Recognition of a tail fiber assembly protein by a helical minibinder

The target was a tail fiber assembly protein, or possibly one domain of it.

Target sequence: MATKAINKNGIITVHNGVPKTLYSSSGTYLNAQAMSEASLREAGLYDVVLPEDYNVAIHDLSEIFWDSANAVFTYTKSDKTWSQSLADMKTAKIANLKANANSKLAETDWYIIRKNDDGTAVPSDITTARAAIRTAVGTKETEINALTEKSAVVLYDINLD

The site comprised a strand running from I11 to N16 and a largely hydrophobic surface formed by V48, L50, Y54, V56, L61 and Y75. The 90-residue binder met it mainly through its second helix, with contributions from the first and third.

Starting binder: SKMELYQMHMNQVAEVKPKIKAMTTEEAKSNKVYFPKILVVTGHEIRETEAEIAAGPTEEAKNRLGALQRLEAAAESVAQDLQDELKARQ

The predicted pose of the binder on its target:
């Protein structure tokens, strides 16, 4: 369902679709869900759209406003700021990357333990998969350390699946 | 992660909802600006998740859609309560 909003006497109310009762400056509509889109627009109910390229992880939104050029309610976006230093954010992201890697490696650690205990060889597909995880961590750590923006650190994908 | 963001927003709803009548007018005004934004963003995420499910349903995406729908309803309820409370104080 498309998010909608209406301005009634200077107060903008946001709805998760067409409300059952629409309180408009032009009147109260008790069965608003039966109204045509043209009638809803004439009553003042319009879509809410997010600004282009909005990402909740790195942007803040202004107060809601009417965009007459596009006939929608919308927001302007601004960049989030973080009090944590870039270096500390990188350290935390790398720590989480390494925790993800340890979790994945733990799934096959028993093969290594068995080889050490009784000499049974680790299957080659397991050895290859474990090496790939370690290589991916090294690559991603290097990439994280090369980042120059806090927002890029926040957005960096540390999923190893 | 998306589930961490969902949980953060749900915790915020749970924290704020019972306190609306007791909070200062200044706090209520700040929250009245904030929670409709959660509603809009959650609605967008719902539409993206529905498209994802249509293209290739997964149990993870279906669970996420349910969580988003619950957050959307809760955020709408808090936003409405805040608007009603501020109106009553005038």
């Amino acid at each position: 369902m498309a998010t909608k909003a209406i301005n009634k006497n200077g107060i903008i109310t946001v709805h998760n679709g067409v409300p059952k009762t629409l309180y408009s400056s032009s009147g109260t509509y008790l069965n608003a869900q039966a109204m045509s889109e043209a009638s809803l627009r004439e009553a003042g109910l319009y879509d809410v759209v997010l600004p282009e390229d909005y990402n909740v992880a790195i942007h803040d939104l202004s107060e809601i406003f009417w965009d007459s050029a596009n006939a929608v309610f919308t927001y302007t976006k601004s960049d989030k700021t973080w009090s944590q230093s870039l270096a500390d954010m990188k350290t935390a992201k790398i720590a989480n990357l390494k925790a993800n890697a340890n979790s994945k490696l733990a799934e096959t650690d028993w093969y290594i333990i068995r080889k050490n205990d009784d000499g049974t060889a680790v299957p080659s597909d397991i050895t290859t998969a474990r090496a790939a995880i370690r290589t991916a961590v090294g690559t991603k750590e290097t990439e994280i350390n090369a980042l120059t923006e806090k927002s890029a650190v926040v957005l960096y994908d540390i999923n190893l699946d | 992660s998306k589930m961490e963001l969902y949980q953060m927003h749900m915790n915020q709803v749970a924290e704020v909802k019972p306190k609306i009548k007791a909070m200062t007018t200044e706090e209520a005004k700040s929250n009245k600006v904030y929670f409709p934004k959660i509603l809009v963003v959650t609605g967008h995420e719902i539409r993206e998740t529905e498209a994802e499910i249509a293209a290739g349903p997964t149990e993870e995406a279906k669970n996420r859609l349910g969580a988003l729908q619950r957050l959307e309803a809760a955020a709408e309820s808090v936003a409405q309560d805040l608007q009603d409370e501020l109106k009553a104080r005038q």

All structures and binding changes described here were computational predictions, not observations. Each mutant was made from, and compared with, the best design so far, called the incumbent. Mutations always refer to the binder.

(1) With E72Y, predicted binding deteriorated sharply relative to the incumbent. On the third helix, tyrosine lay against target N16 as glutamate had, but binder E76 lost its contact with that residue. A bulky ring may have been awkward beside this small polar side chain.

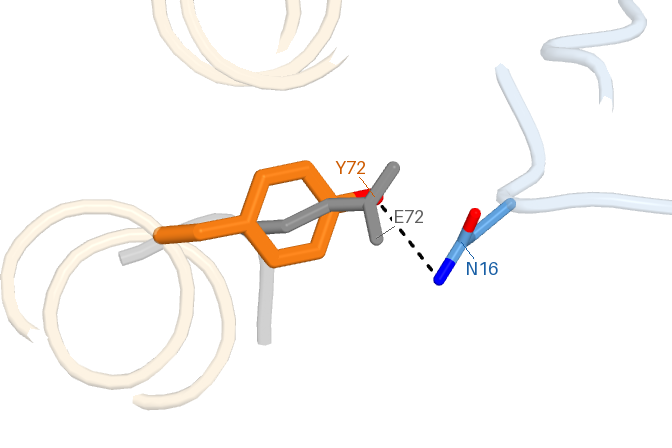
E72Y beside target N16, with the old side chain in gray, the new in orange and the target in blue. Dashes in these pictures mark polar contacts in a single prediction; some don't hold up in repeat predictions, and the text doesn't count them.

(2) Given E76N+Q83H, the binder was expected to bind far less strongly. On the third helix, E76 had touched target N16 and Q83 had hydrogen-bonded to target T13. The mutant could not be placed reliably, and neither mutation could be blamed individually.

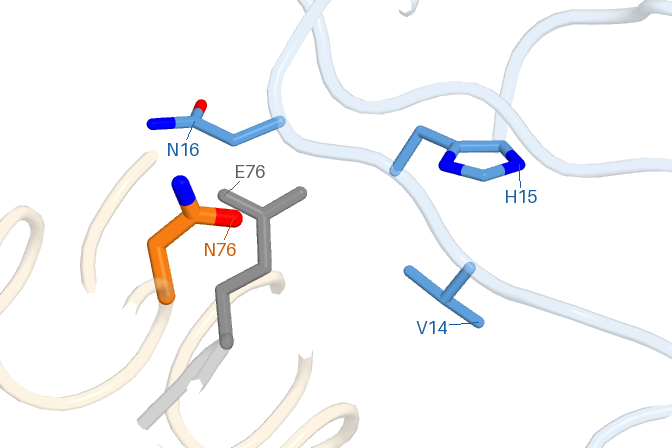
E76N with target V14, H15 and N16.

(3) All told, the V33I+R47H mutant was predicted to bind more weakly. Isoleucine kept valine's contact with target E63, and binder L39 gained one with N16. Histidine, shorter than arginine, lost the hydrogen bond to the target's M1 backbone, a plausible but unisolated cause.

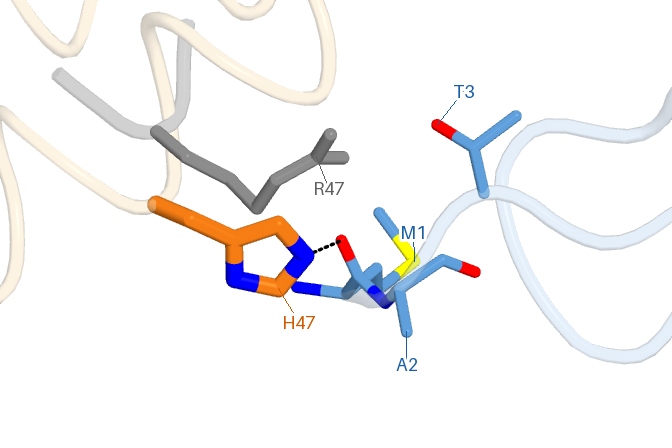
R47H with target M1, A2 and T3.

(4) For H44Y+E72L, modelled binding remained about level with the incumbent's. Tyrosine replaced histidine against target L50, and leucine replaced glutamate against N16. Both contacts survived, although opposing effects could have cancelled.

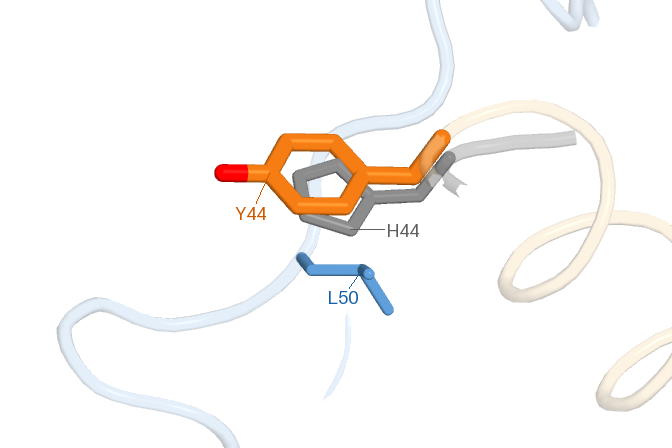
H44Y beside target L50.

(5) Carrying K37R+Q80A, the binder was predicted to hold the target far less strongly, and no dependable complex emerged. K37 had lain against target L61 and Y75 while hydrogen-bonding to the backbone of L61 and S62. Since Q80 had no stable contact, suspicion fell on arginine's broader head group, though the pairing left this unproven.

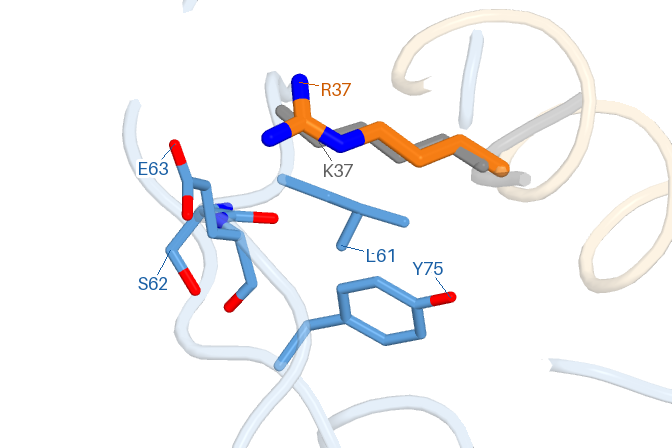
K37R with target L61, S62, E63 and Y75.

(6) Overall, the V41L+E72K mutant bound far more weakly in the model, with no trustworthy placement. V41 had nestled against target Y54 and V56, where leucine might have been crowded. The simultaneous charge reversal beside target N16 could also have contributed.

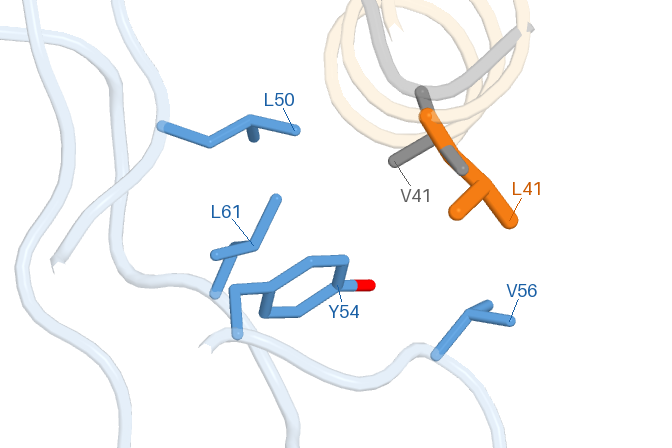
V41L, laid onto the earlier design's pose, with target L50, Y54, V56 and L61.

(7) With K37V+V40I, predicted binding deteriorated, and the binder adopted a different pose. Valine, whose side chain cannot hydrogen-bond, gave up lysine's backbone bonds and touched target V14 instead. Residue 40 moved from target V48, L50 and Y75 to L61 and Y75, suggesting that the original pair had helped position the helix.

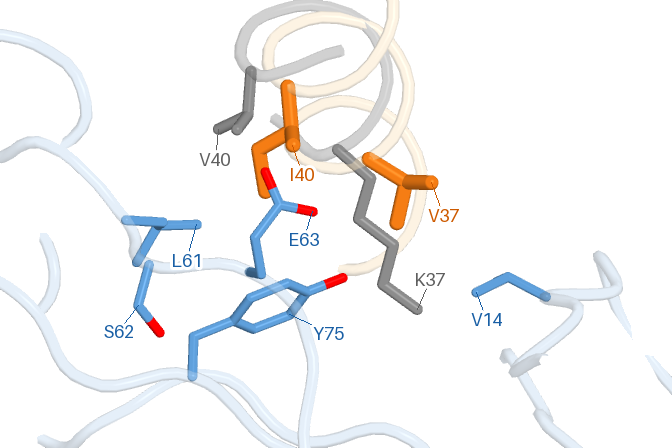
K37V+V40I, with the old binder laid onto the new pose, beside target V14, L61, S62, E63 and Y75.

(8) Given P36N+G43I, the binder was expected to bind far more strongly. Asparagine kept proline's contact with target V14 and added a hydrogen bond to the I12 backbone. Glycine had only grazed target T3, whereas isoleucine rested against N16. Binder K32 also engaged I11, I12 and T13, while E76 left N16.

Replacing proline and glycine may additionally have steadied the second helix. The credit could not be divided, and both mutations passed into the new incumbent.

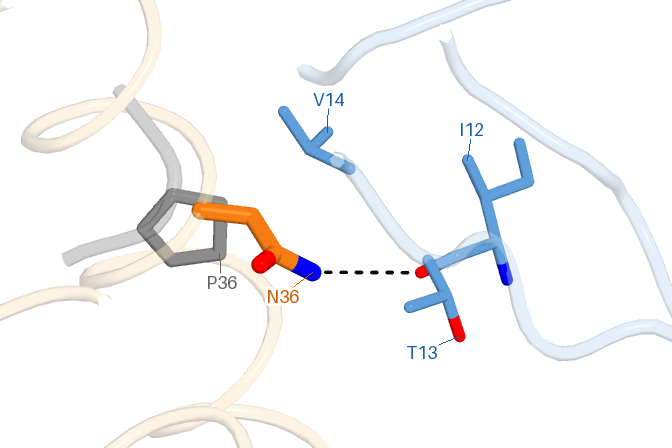
P36N with target I12, T13 and V14.

(9) All told, the H44Y mutant was predicted to bind far more weakly. Tyrosine still touched target L50, but binder N36 lost its bond to the I12 backbone. The same mutation had been tolerated in mutant 4, so the cost of the larger ring apparently depended on the rest of the binder.

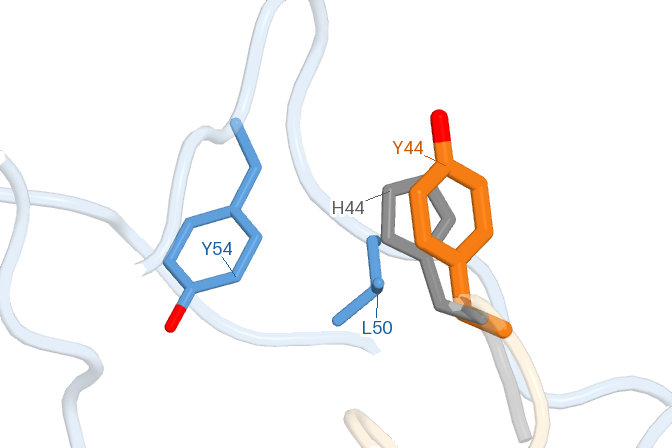
H44Y with target L50 and Y54.

(10) For V41W, modelled binding fell steeply, and no reliable arrangement was found. Tryptophan probably exceeded the space that valine had occupied against target Y54 and V56, a reading consistent with the earlier leucine mutant.

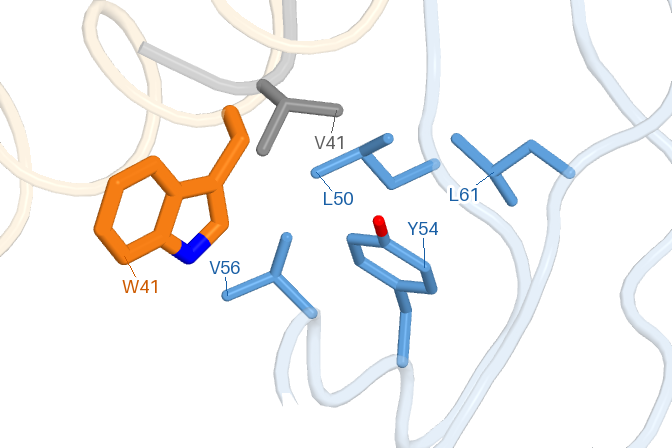
V41W with target L50, Y54, V56 and L61.

(11) Carrying E72M, the binder was predicted to bind about as strongly. The incumbent's glutamate hydrogen-bonded to target N16, whereas methionine only brushed it. That bond therefore seemed dispensable, and the position had now accommodated both leucine and methionine.

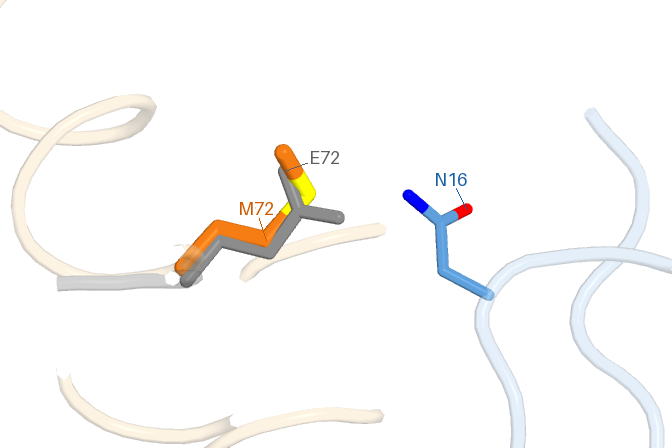
E72M beside target N16.

(12) Overall, the L5Y mutant bound no differently in the model. Tyrosine took over leucine's contact with target V56. This first-helix position apparently had room for a ring but gained nothing from it.

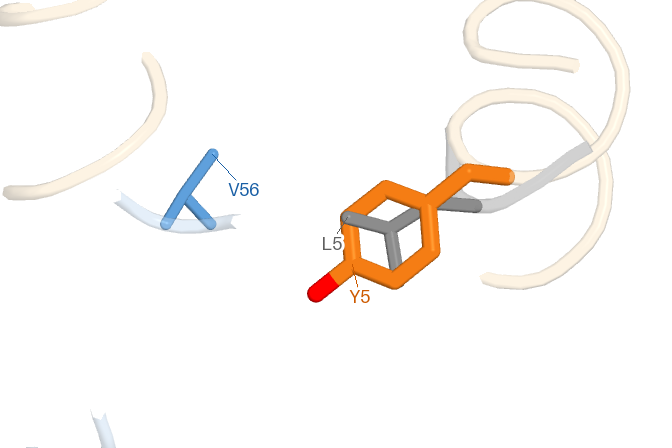
L5Y beside target V56.

(13) With K37H, predicted binding deteriorated sharply and the pose shifted. Histidine touched target V14 and hydrogen-bonded to Y75, but gave up lysine's packing on L61 and Y75 and its bond to the L61 backbone. Binder K32 also left the target strand. Taken with the arginine and valine mutants, this suggested a need for lysine's slender chain and compact amino tip.

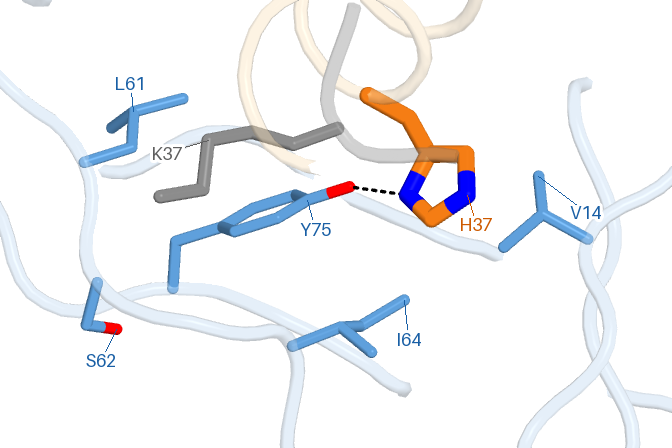
K37H with target V14, L61, S62, I64 and Y75.

(14) Given V40M+I43N, the binder was expected to bind far less strongly, and its position became uncertain. V40 had sat among target V14, V48, L50 and Y75, and I43 against N16. Either a longer side chain in that hydrophobic cluster or the loss of isoleucine's nonpolar surface could have been responsible.

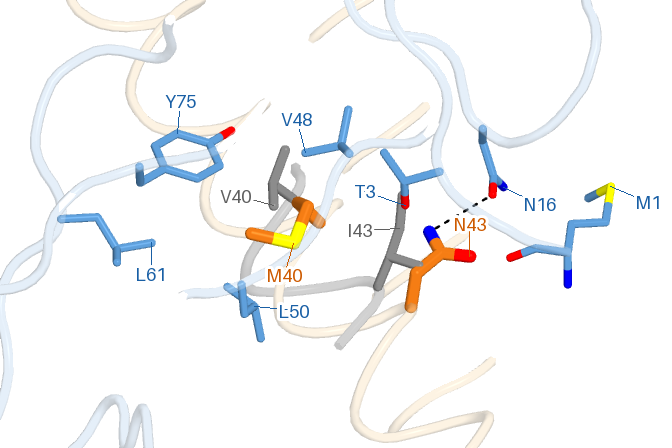
V40M+I43N with target M1, T3, N16, V48, L50, L61 and Y75.

(15) All told, the N36V mutant was predicted to bind more weakly. Valine preserved the contact with target V14 but lost the bond to the I12 backbone, and binder K32 released I11, I12 and T13. This single mutation supported a role for asparagine's amide beyond filling space.

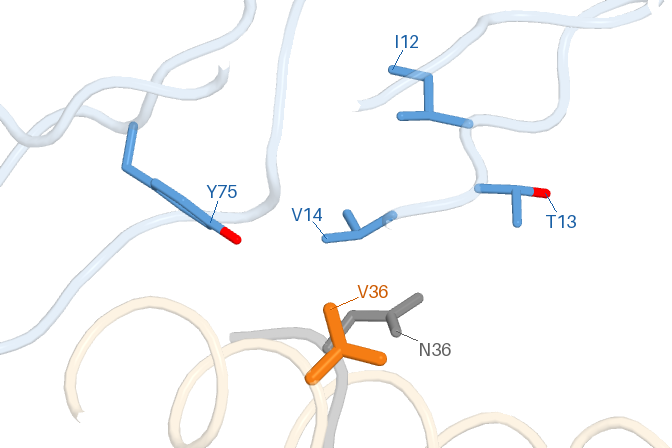
N36V with target I12, T13, V14 and Y75.

(16) For L39W, modelled binding declined. Tryptophan extended leucine's contact with target V14 to H15 and N16, while binder V40 reached T3 and R47 reached A2. However, binder K32 lost its hold on I11, I12 and T13, which the added contacts apparently did not repay.

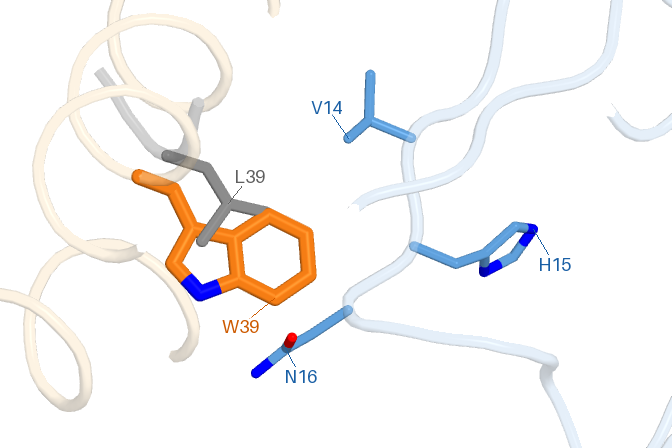
L39W with target V14, H15 and N16.

(17) Carrying K32N, the binder was predicted to bind more strongly. Asparagine retained lysine's bond to the target's I12 backbone but dropped its contacts with I11 and T13. Binder L86 and Q83 now packed against those two residues, respectively, and N36 gained a bond to the V14 backbone. The shorter side chain may have let both helices settle against the strand. This mutant became the incumbent.

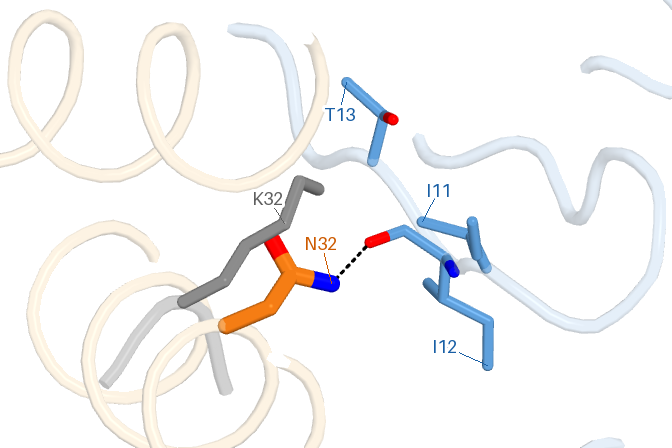
K32N with target I11, I12 and T13.

(18) Overall, the Q12E+V13I mutant bound much like the incumbent in the model. Neither first-helix position touched the target consistently, before or after. Binder N36 lost its bond to the I12 backbone, an indirect change that the contacts did not explain. The mutations were not retained.

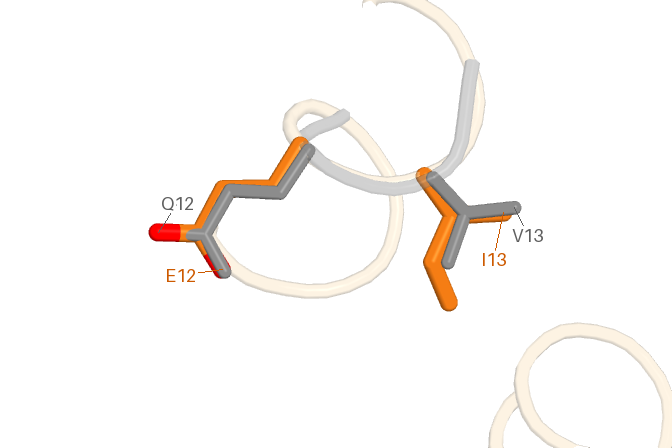
Q12E+V13I, with no target residue close enough to be drawn.

The best design was mutant 17, which combined K32N+P36N+G43I and was predicted to bind far more strongly than the starting binder. Its interface was modelled with confidence.

Final binder: SKMELYQMHMNQVAEVKPKIKAMTTEEAKSNNVYFNKILVVTIHEIRETEAEIAAGPTEEAKNRLGALQRLEAAAESVAQDLQDELKARQ

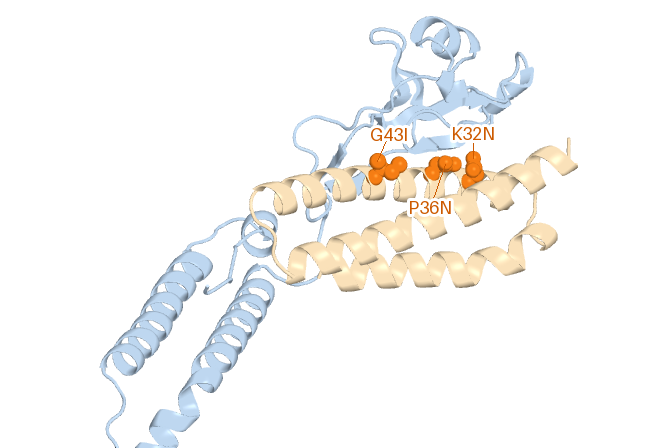
The final complex, with the target in pale blue, the binder in pale orange and side chains differing from the start as orange spheres.

The predictions favored a second helix that combined backbone hydrogen bonding with closely fitted packing. Along the target strand, they favored asparagines at binder positions 32 and 36, bonding to the backbone of I12 and, for N36, V14. They also favored leucine at 39 against V14 and, as part of a pair with N36, isoleucine at 43 against N16. On the hydrophobic surface, they favored lysine at 37 reaching the L61 and S62 backbone, compact valines at 40 and 41, and histidine at 44 against L50. Binder R47 and Q83 supplied further hydrogen bonds, to N16 and T13, though neither was tested alone.

Positions 5 and 72 were more permissive, apart from tyrosine and possibly lysine at 72. The predictions argued against replacing K37, removing the amide at 36, or putting larger aromatic side chains at 39, 41 or, in the later binder, 44.